User: The target is a DUF2325 domain-containing protein from a Polyangiaceae bacterium.

Target sequence: MSKIVQRNNGSFLEAGMRIAVIGGHDRSEVALGAVARESGHELEFHPGHVGGRGANEIRRIVARADLVVVVTDVNSHGAVNVARGEARKHHHRVVYTKRFGTHQLERLLMAG

Starting minibinder: MEPEEYRANKKGAKLIEEGRYEELIRIIRKMSPDEREELHAGLILNLADNDEAQRAIKEIFAQQ

Backbone model:
Amino acid sequence: MSKIVQRNNGSFLEAGMRIAVIGGHDRSEVALGAVARESGHELEFHPGHVGGRGANEIRRIVARADLVVVVTDVNSHGAVNVARGEARKHHHRVVYTKRFGTHQLERLLMAG
Amino acid sequence: MEPEEYRANKKGAKLIEEGRYEELIRIIRKMSPDEREELHAGLILNLADNDEAQRAIKEIFAQQ
Repeated sequence: MSKIVQRNNGSFLEAGMRIAVIGGHDRSEVALGAVARESGHELEFHPGHVGGRGANEIRRIVARADLVVVVTDVNSHGAVNVARGEARKHHHRVVYTKRFGTHQLERLLMAG
Repeated sequence: MEPEEYRANKKGAKLIEEGRYEELIRIIRKMSPDEREELHAGLILNLADNDEAQRAIKEIFAQQ
């Protein structure tokens, strides 16, 4: 018999979330992944290229995510539109930010 | 063309930076719970480098 689990503040990040980051500098992926794992989450990064297989890669990453972060300063219009559309299809939370490095992720993890 | 959600985040961030908290609170009260959650997270991320803003965000959204 399962227990009803009350969320701490009830808002953003529960333990074990999958975070999709669409856009941003590819050099940030390793550091972002490490911070997420230290906090009990998984992070998947896509640099925001939609050509070739890129759009479908974005759709797959977003579809399995619990939170989608779209980085607007280092991205493409195509990738932003694909990520937004896929997230809305699945009713996932989407957040837009100019930059997304470890400092931003740490702020989000500490919130709440 | 910017997503509407990002325009809302930019407007909210400007209100916080200008200290116009009452105006932001009135906007938040008209939002759905899902919209408020997304705005809350967006403000945290977009004002990450501003400690005073982070404290204001925490206080504003604690009231729901």

Every structure and binding outcome here comes from computation, not from experiment.

The first candidate is E5F. Glu5, in the binder's first helix, forms salt bridges with the target's Arg84 and Arg88 and lies against its Tyr96. Should I expect the substitution to leave binding intact, or change it?

Model: Expect a change for the worse. Phe5 still meets target Tyr96, but the salt bridges disappear, and binder Pro3 loses touch with that tyrosine. A neutral ring probably cannot replace an acid beside these arginines. The starting sequence remains the working design.

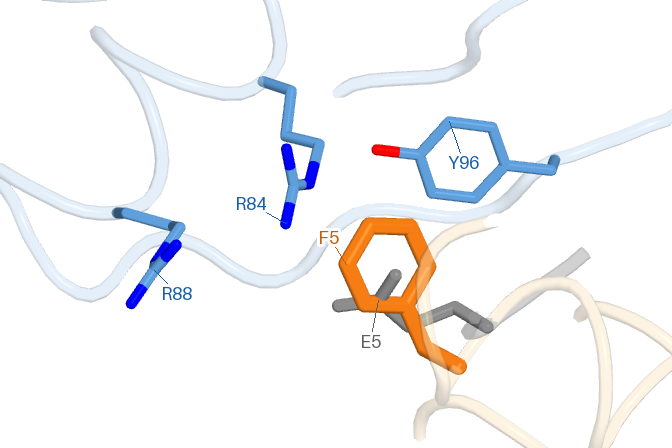
E5F beside target Arg84, Arg88 and Tyr96, with the old side chain gray, the new one orange and target residues blue. Only one of the repeated predictions is pictured each time, with dashes for its possible hydrogen bonds; the text counts only contacts that most of the models share.

User: Ile44, in the binder's third helix, rests against the target's Phe12, Arg107 and Ala111. What's the verdict on I44F?

Model: Unfavourable, with weaker predicted binding. The candidate has no reliable modelled pose, so its contacts are unknown. The rigid ring may be too bulky for the space isoleucine fills.

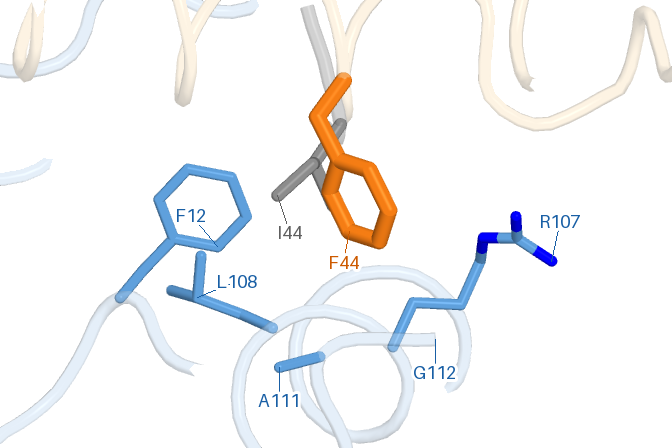
I44F with target Phe12, Arg107, Leu108 and Ala111.

User: In the same helix, binder Ala41 touches the target's Phe12 and Val95. Would A41M be a predicted gain or a loss?

Model: A large predicted gain. Met41 keeps the contact with target Val95 and reaches Leu67, Arg93 and Leu108, although binder Glu37 stops packing against that arginine. The long, flexible side chain likely fills a mostly hydrophobic space that alanine leaves empty. A41M is carried into the working design.

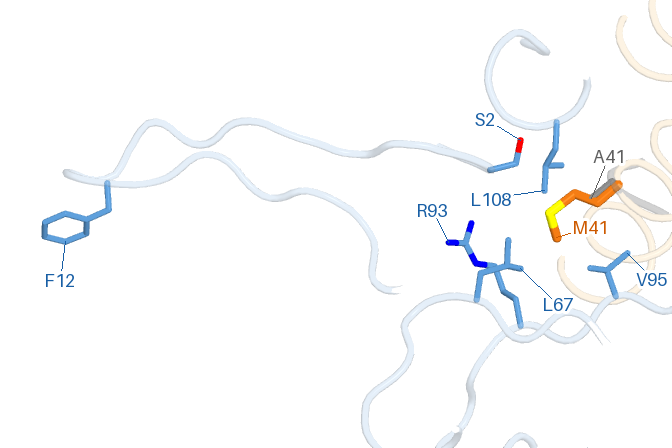
A41M among target Phe12, Leu67, Arg93, Val95 and Leu108.

User: Binder Glu5 still pairs with the target's Arg84 and Arg88 and touches its Tyr96. Does E5Y improve predicted binding?

Model: No, it is predicted to bind worse. Tyr5 leans on target Arg84 and Tyr96 without salt bridges, and binder Pro3 comes away from the target's Val80, Arg84 and Tyr96. As with phenylalanine, ring packing seems a poor trade for negative charge.

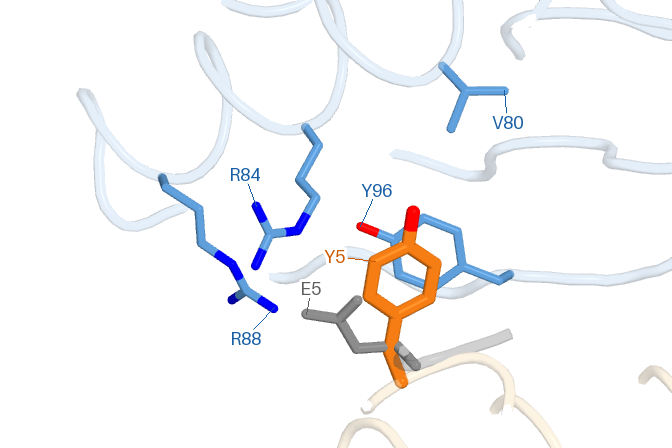
E5Y near target Val80, Arg84, Arg88 and Tyr96.

User: Leu45, in the binder's third helix, nestles among the target's Val95, Thr97, Phe100, Gln104 and Leu108. Is predicted binding gained or reduced with L45Y?

Model: Greatly reduced in the prediction, and no dependable pose emerges. My inference is that this largely nonpolar pocket fits leucine closely and cannot comfortably take a larger ring with a hydroxyl.

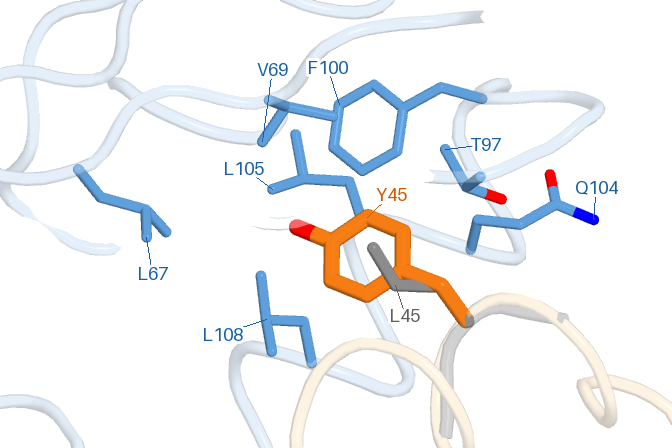
L45Y laid onto the working design's pose, with target Val69, Thr97, Phe100, Gln104 and Leu108.

User: Asp51, in the binder's fourth helix, makes a salt bridge with the target's Arg107. True or false: with D51N, the binder is no longer predicted to bind as well as the working design.

Model: False; predicted binding is about the same. Asn51 hydrogen-bonds to the same target arginine, so a neutral polar partner appears sufficient here. The working design keeps Asp51.

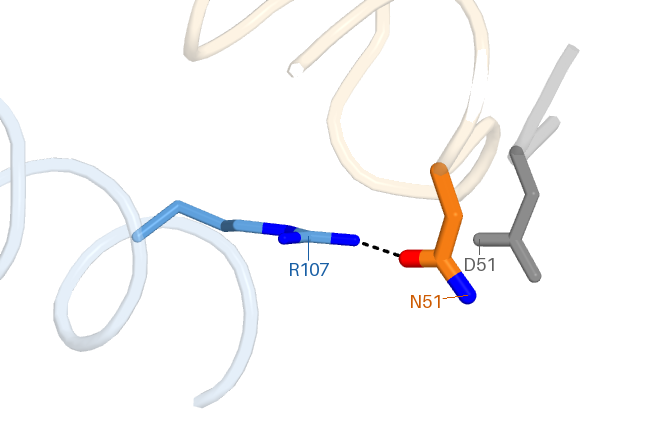
D51N next to target Arg107.

User: Glu38, in the binder's third helix, touches the target's strand residue Val94 and hydrogen-bonds to its backbone. Should I expect E38N to leave binding intact, or change it?

Model: Expect it to weaken binding. Asn38 only grazes the target's Arg93, Val94 and Val95, and the hydrogen bond is gone. Asparagine is probably too short to reach that backbone. A new salt bridge from binder Asp49 to target Arg99 does not make up the difference.

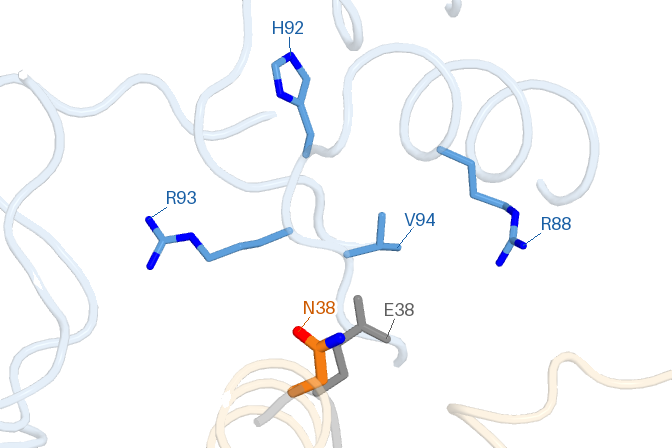
E38N alongside target Arg88, His92, Arg93 and Val94.

User: In the working design, binder Ile44 contacts the target's Arg107 and Ala111. What's the verdict on I44D?

Model: Strongly unfavourable, with much weaker predicted binding. Asp44 does form a salt bridge with target Arg107, but it leaves Ala111. Among other shifts, binder Met41 loses target Leu108, binder Glu37 loses its salt bridge to target Arg93, and binder Tyr6 loses its hydrogen bond to target Thr72. Taken with I44F, this suggests the site needs both isoleucine's nonpolar surface and something like its shape.

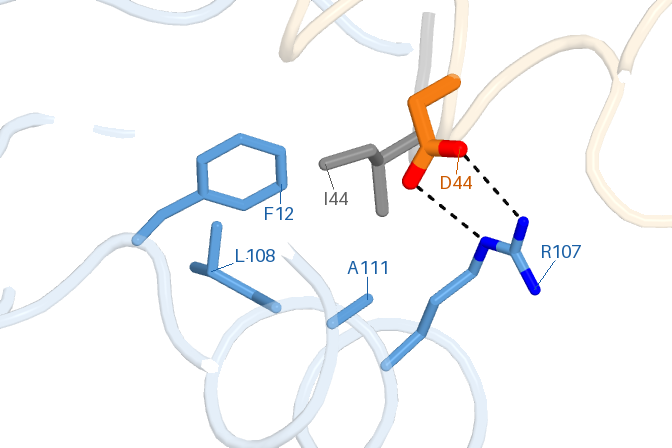
I44D with target Phe12, Arg107, Leu108 and Ala111.

User: Gly42, also in the binder's third helix, only brushes the target's Val95 and Tyr96. Would G42F be a predicted gain or a loss?

Model: A predicted loss. Phe42 settles against target Tyr96, but binder Glu38 loses its hydrogen bond to the target's Val94 backbone, and binder Asn46 loses its bond to target Thr97. Glycine likely lets the helix sit close to the strand, while a ring wedges them apart.

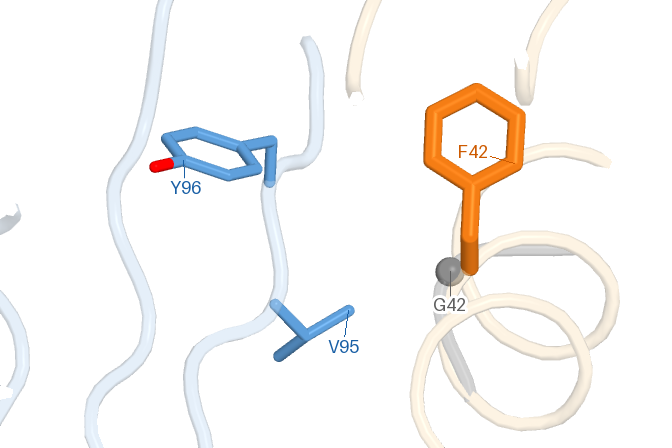
G42F facing target Val95 and Tyr96.

User: Binder Leu45 occupies the pocket lined by the target's Val95, Thr97, Phe100, Gln104 and Leu108. Does L45K improve predicted binding?

Model: No, it is predicted to bind far worse. There is no trustworthy pose to read contacts from. Lysine would probably bury a charge among mostly nonpolar groups while giving up leucine's branched fit.

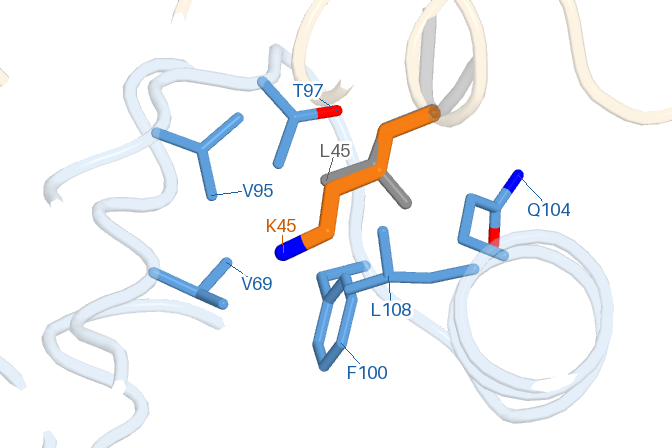
L45K laid onto the working design's pose, with target Val69, Val95, Thr97, Phe100, Gln104 and Leu108.

User: Ala48, in the loop after the binder's third helix, touches the target's Gln104, and its backbone hydrogen-bonds to target His103 and Arg107. Is predicted binding gained or reduced with A48Y?

Model: Reduced, according to the prediction. Tyr48 lies against target His103 and Gln104 and keeps the backbone bond to Arg107. However, the hydrogen bonds to target His103 from this position and from binder Asp49 both vanish. The large ring may disturb how the loop meets the target's helix.

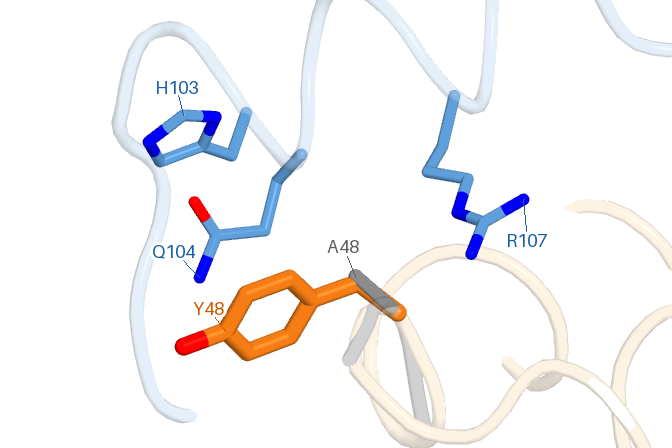
A48Y beside target His103, Gln104 and Arg107.

User: Take the same binder alanine, with its backbone bonds to target His103 and Arg107 and its contact with Gln104. True or false: with A48S, predicted binding falls below that of the working design.

Model: False; it is predicted to bind about as well. Ser48 retains those contacts and adds a hydrogen bond to target Gln104, while binder Asp49 pairs with target Arg99. The additions bring no clear benefit, so small size seems to matter more than polarity here. Ala48 stays.

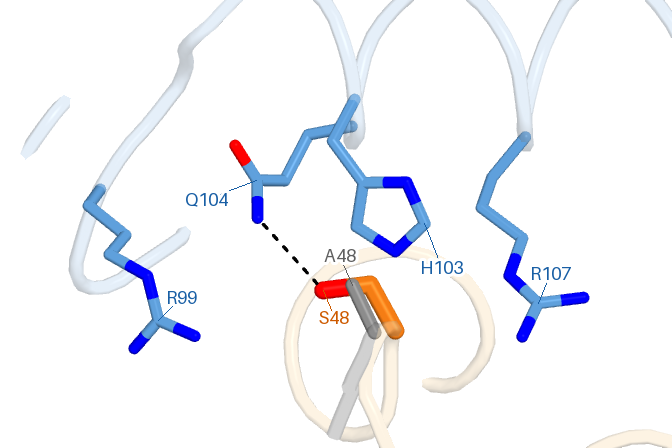
A48S with target Arg99, His103, Gln104 and Arg107.

User: Asn9, in the binder's first helix, hydrogen-bonds to the backbone of the target's Tyr96. Should I expect N9T to leave binding intact, or change it?

Model: Expect a change for the better. Yet Thr9 hardly reaches target Tyr96, the backbone bond is lost, and binder Asn46 also loses its hydrogen bond to target Thr97. The contacts do not explain this improvement. N9T joins A41M in the working design.

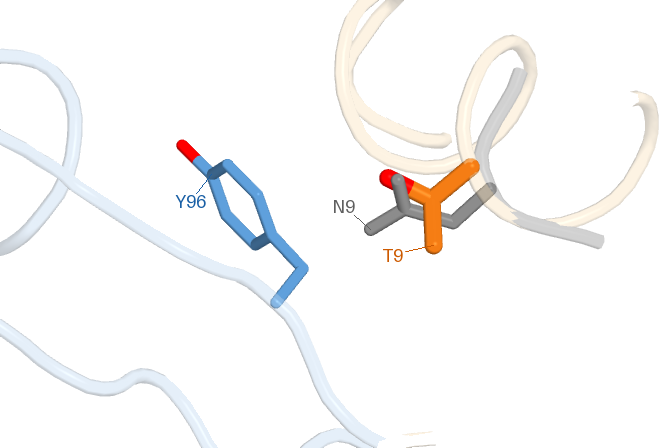
N9T near target Tyr96.

User: His40, in the binder's third helix, sits against the target's Phe12. What's the verdict on H40W?

Model: Neutral, with predicted binding essentially unchanged. Trp40 extends from target Phe12 to Ala111 and Gly112, but binder Glu37 and Ile44 lose contact with that phenylalanine. The larger ring may simply take over packing its neighbours were providing. His40 is retained.

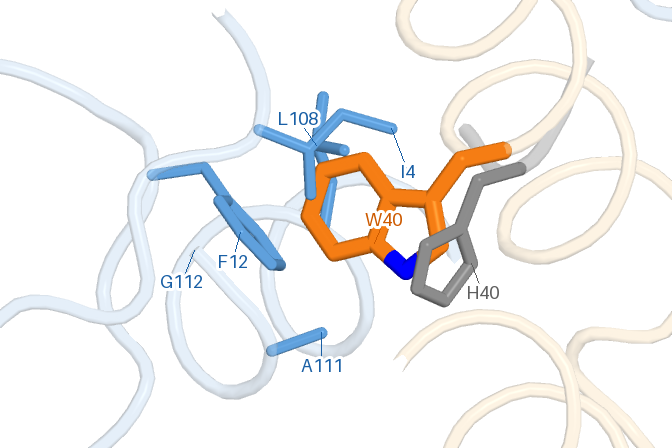
H40W among target Ile4, Phe12, Leu108, Ala111 and Gly112.

User: Tyr6, in the binder's first helix, touches the target's Thr72 and Tyr96 and hydrogen-bonds to that threonine. Would Y6L be a predicted gain or a loss?

Model: Neither one, by the prediction. Leu6 touches both target residues without the hydrogen bond, and binder Glu38 picks up packing against the target's Arg93 and Val94. Nonpolar contact seems to be enough at position 6. The working design keeps its tyrosine.

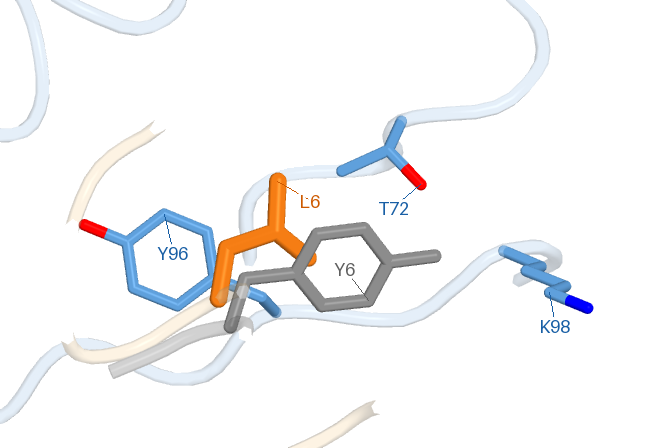
Y6L with target Thr72, Tyr96 and Lys98.

User: Binder Glu5 now has a salt bridge with the target's Arg84 and rests on its Tyr96. Does E5R improve predicted binding?

Model: No, predicted binding drops sharply. Arg5 still touches target Tyr96, but the salt bridge is gone and a positive charge now sits near the target's Arg84 and Arg88. Repulsion would plausibly explain a larger penalty than either neutral ring brings.

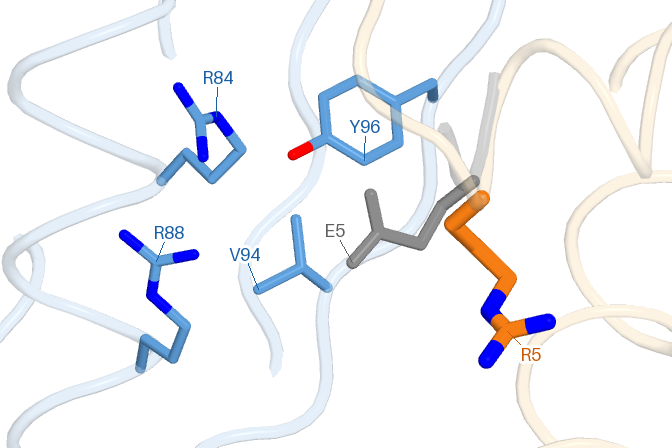
E5R near target Arg84, Arg88, Val94 and Tyr96.

User: Asp49, in the binder's loop beside Ala48, hydrogen-bonds to the target's His103. Is predicted binding gained or reduced with D49S?

Model: Neither; the prediction is about the same. Ser49 makes only glancing contact with target His103, while binder Glu38 gains contact with target Arg93. The aspartate's hydrogen bond probably contributes little by itself. The substitution is not carried forward.

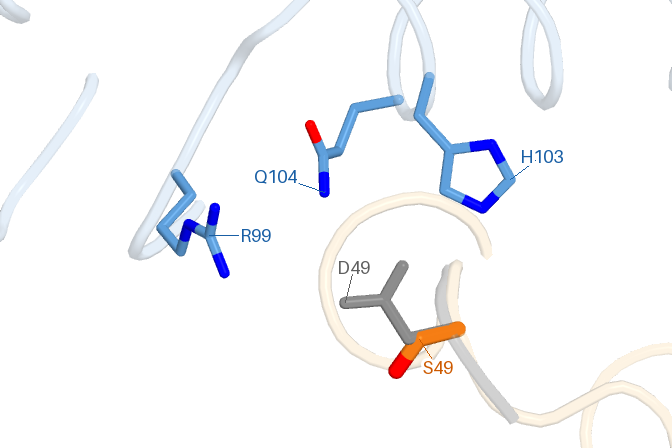
D49S with target Arg99, His103 and Gln104.

User: Pro3, just before the binder's first helix, fits against the target's Val80, Arg84 and Tyr96. True or false: with P3L, the binder is no longer predicted to bind as well as the working design.

Model: True, it is predicted to bind much less well. Leu3 keeps target Val80 and Tyr96 but loses Arg84. Binder Tyr6 shifts from target Thr72 to Lys98, and binder Met1 meets target Val80. Proline's compact, rigid ring likely holds this end of the binder in register.

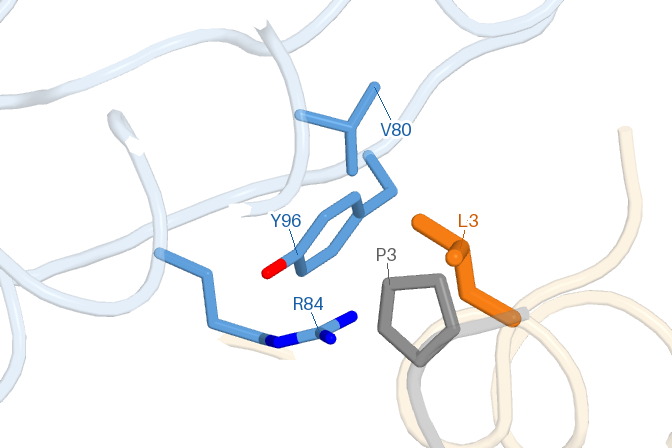
P3L against target Val80, Arg84 and Tyr96.

User: Binder Leu45 is still surrounded by the target's Val95, Thr97, Phe100, Gln104 and Leu108. Should I expect L45F to leave binding intact, or change it?

Model: Expect a large change for the worse. Phe45 keeps all those neighbours and also reaches target Val69, so the contacts alone do not account for the loss. With tyrosine and lysine also faring badly, the pocket probably selects for leucine's size and shape as well as its hydrophobicity.

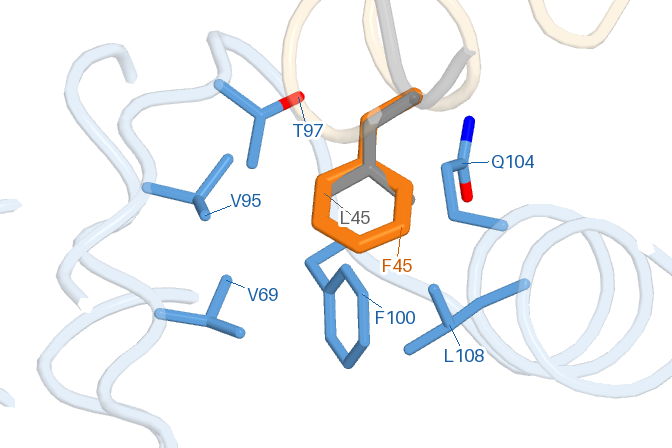
L45F among target Val69, Val95, Thr97, Phe100, Gln104 and Leu108.

User: Which design comes out best, and what does this target want from a binder?

Model: The best is A41M+N9T, which is predicted to bind far better than the start and has a confidently modelled interface.

Final sequence: MEPEEYRATKKGAKLIEEGRYEELIRIIRKMSPDEREELHMGLILNLADNDEAQRAIKEIFAQQ

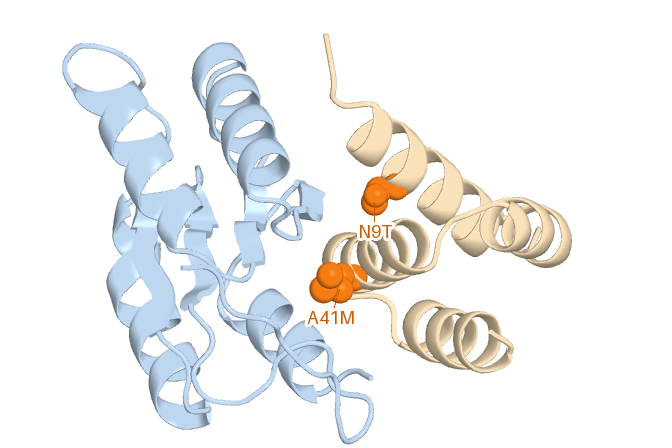
The final complex, with the target pale blue, the binder pale orange and the side chains that differ from the start as orange spheres.

The predictions favor a well-fitted aliphatic core on the binder's third helix. Met41 reaches toward the target's Leu67, Val95 and Leu108, Ile44 covers its Phe12 and Arg107, and Leu45 fills the pocket by its Phe100. Rings or charges at binder positions 44 and 45 are best avoided, judging by those tried.

Around that core, the predictions favor glycine at binder position 42, a small residue at 48, and Glu38 to reach the target's Val94 backbone. Binder Asn46, never varied, also hydrogen-bonds to the target's backbone, at Tyr96 and Lys98. Near the binder's N terminus, they favor rigid Pro3 and an acid at position 5 facing target Arg84, where rings do poorly and arginine does worse. They also prefer threonine to asparagine at binder position 9, for reasons that remain unclear.

Binder positions 6, 40, 49 and 51 each tolerate the substitution tried. Elsewhere, the predictions favor filling open nonpolar space and matching the target's charge, and disfavor bulk that adds contacts at the expense of the existing fit.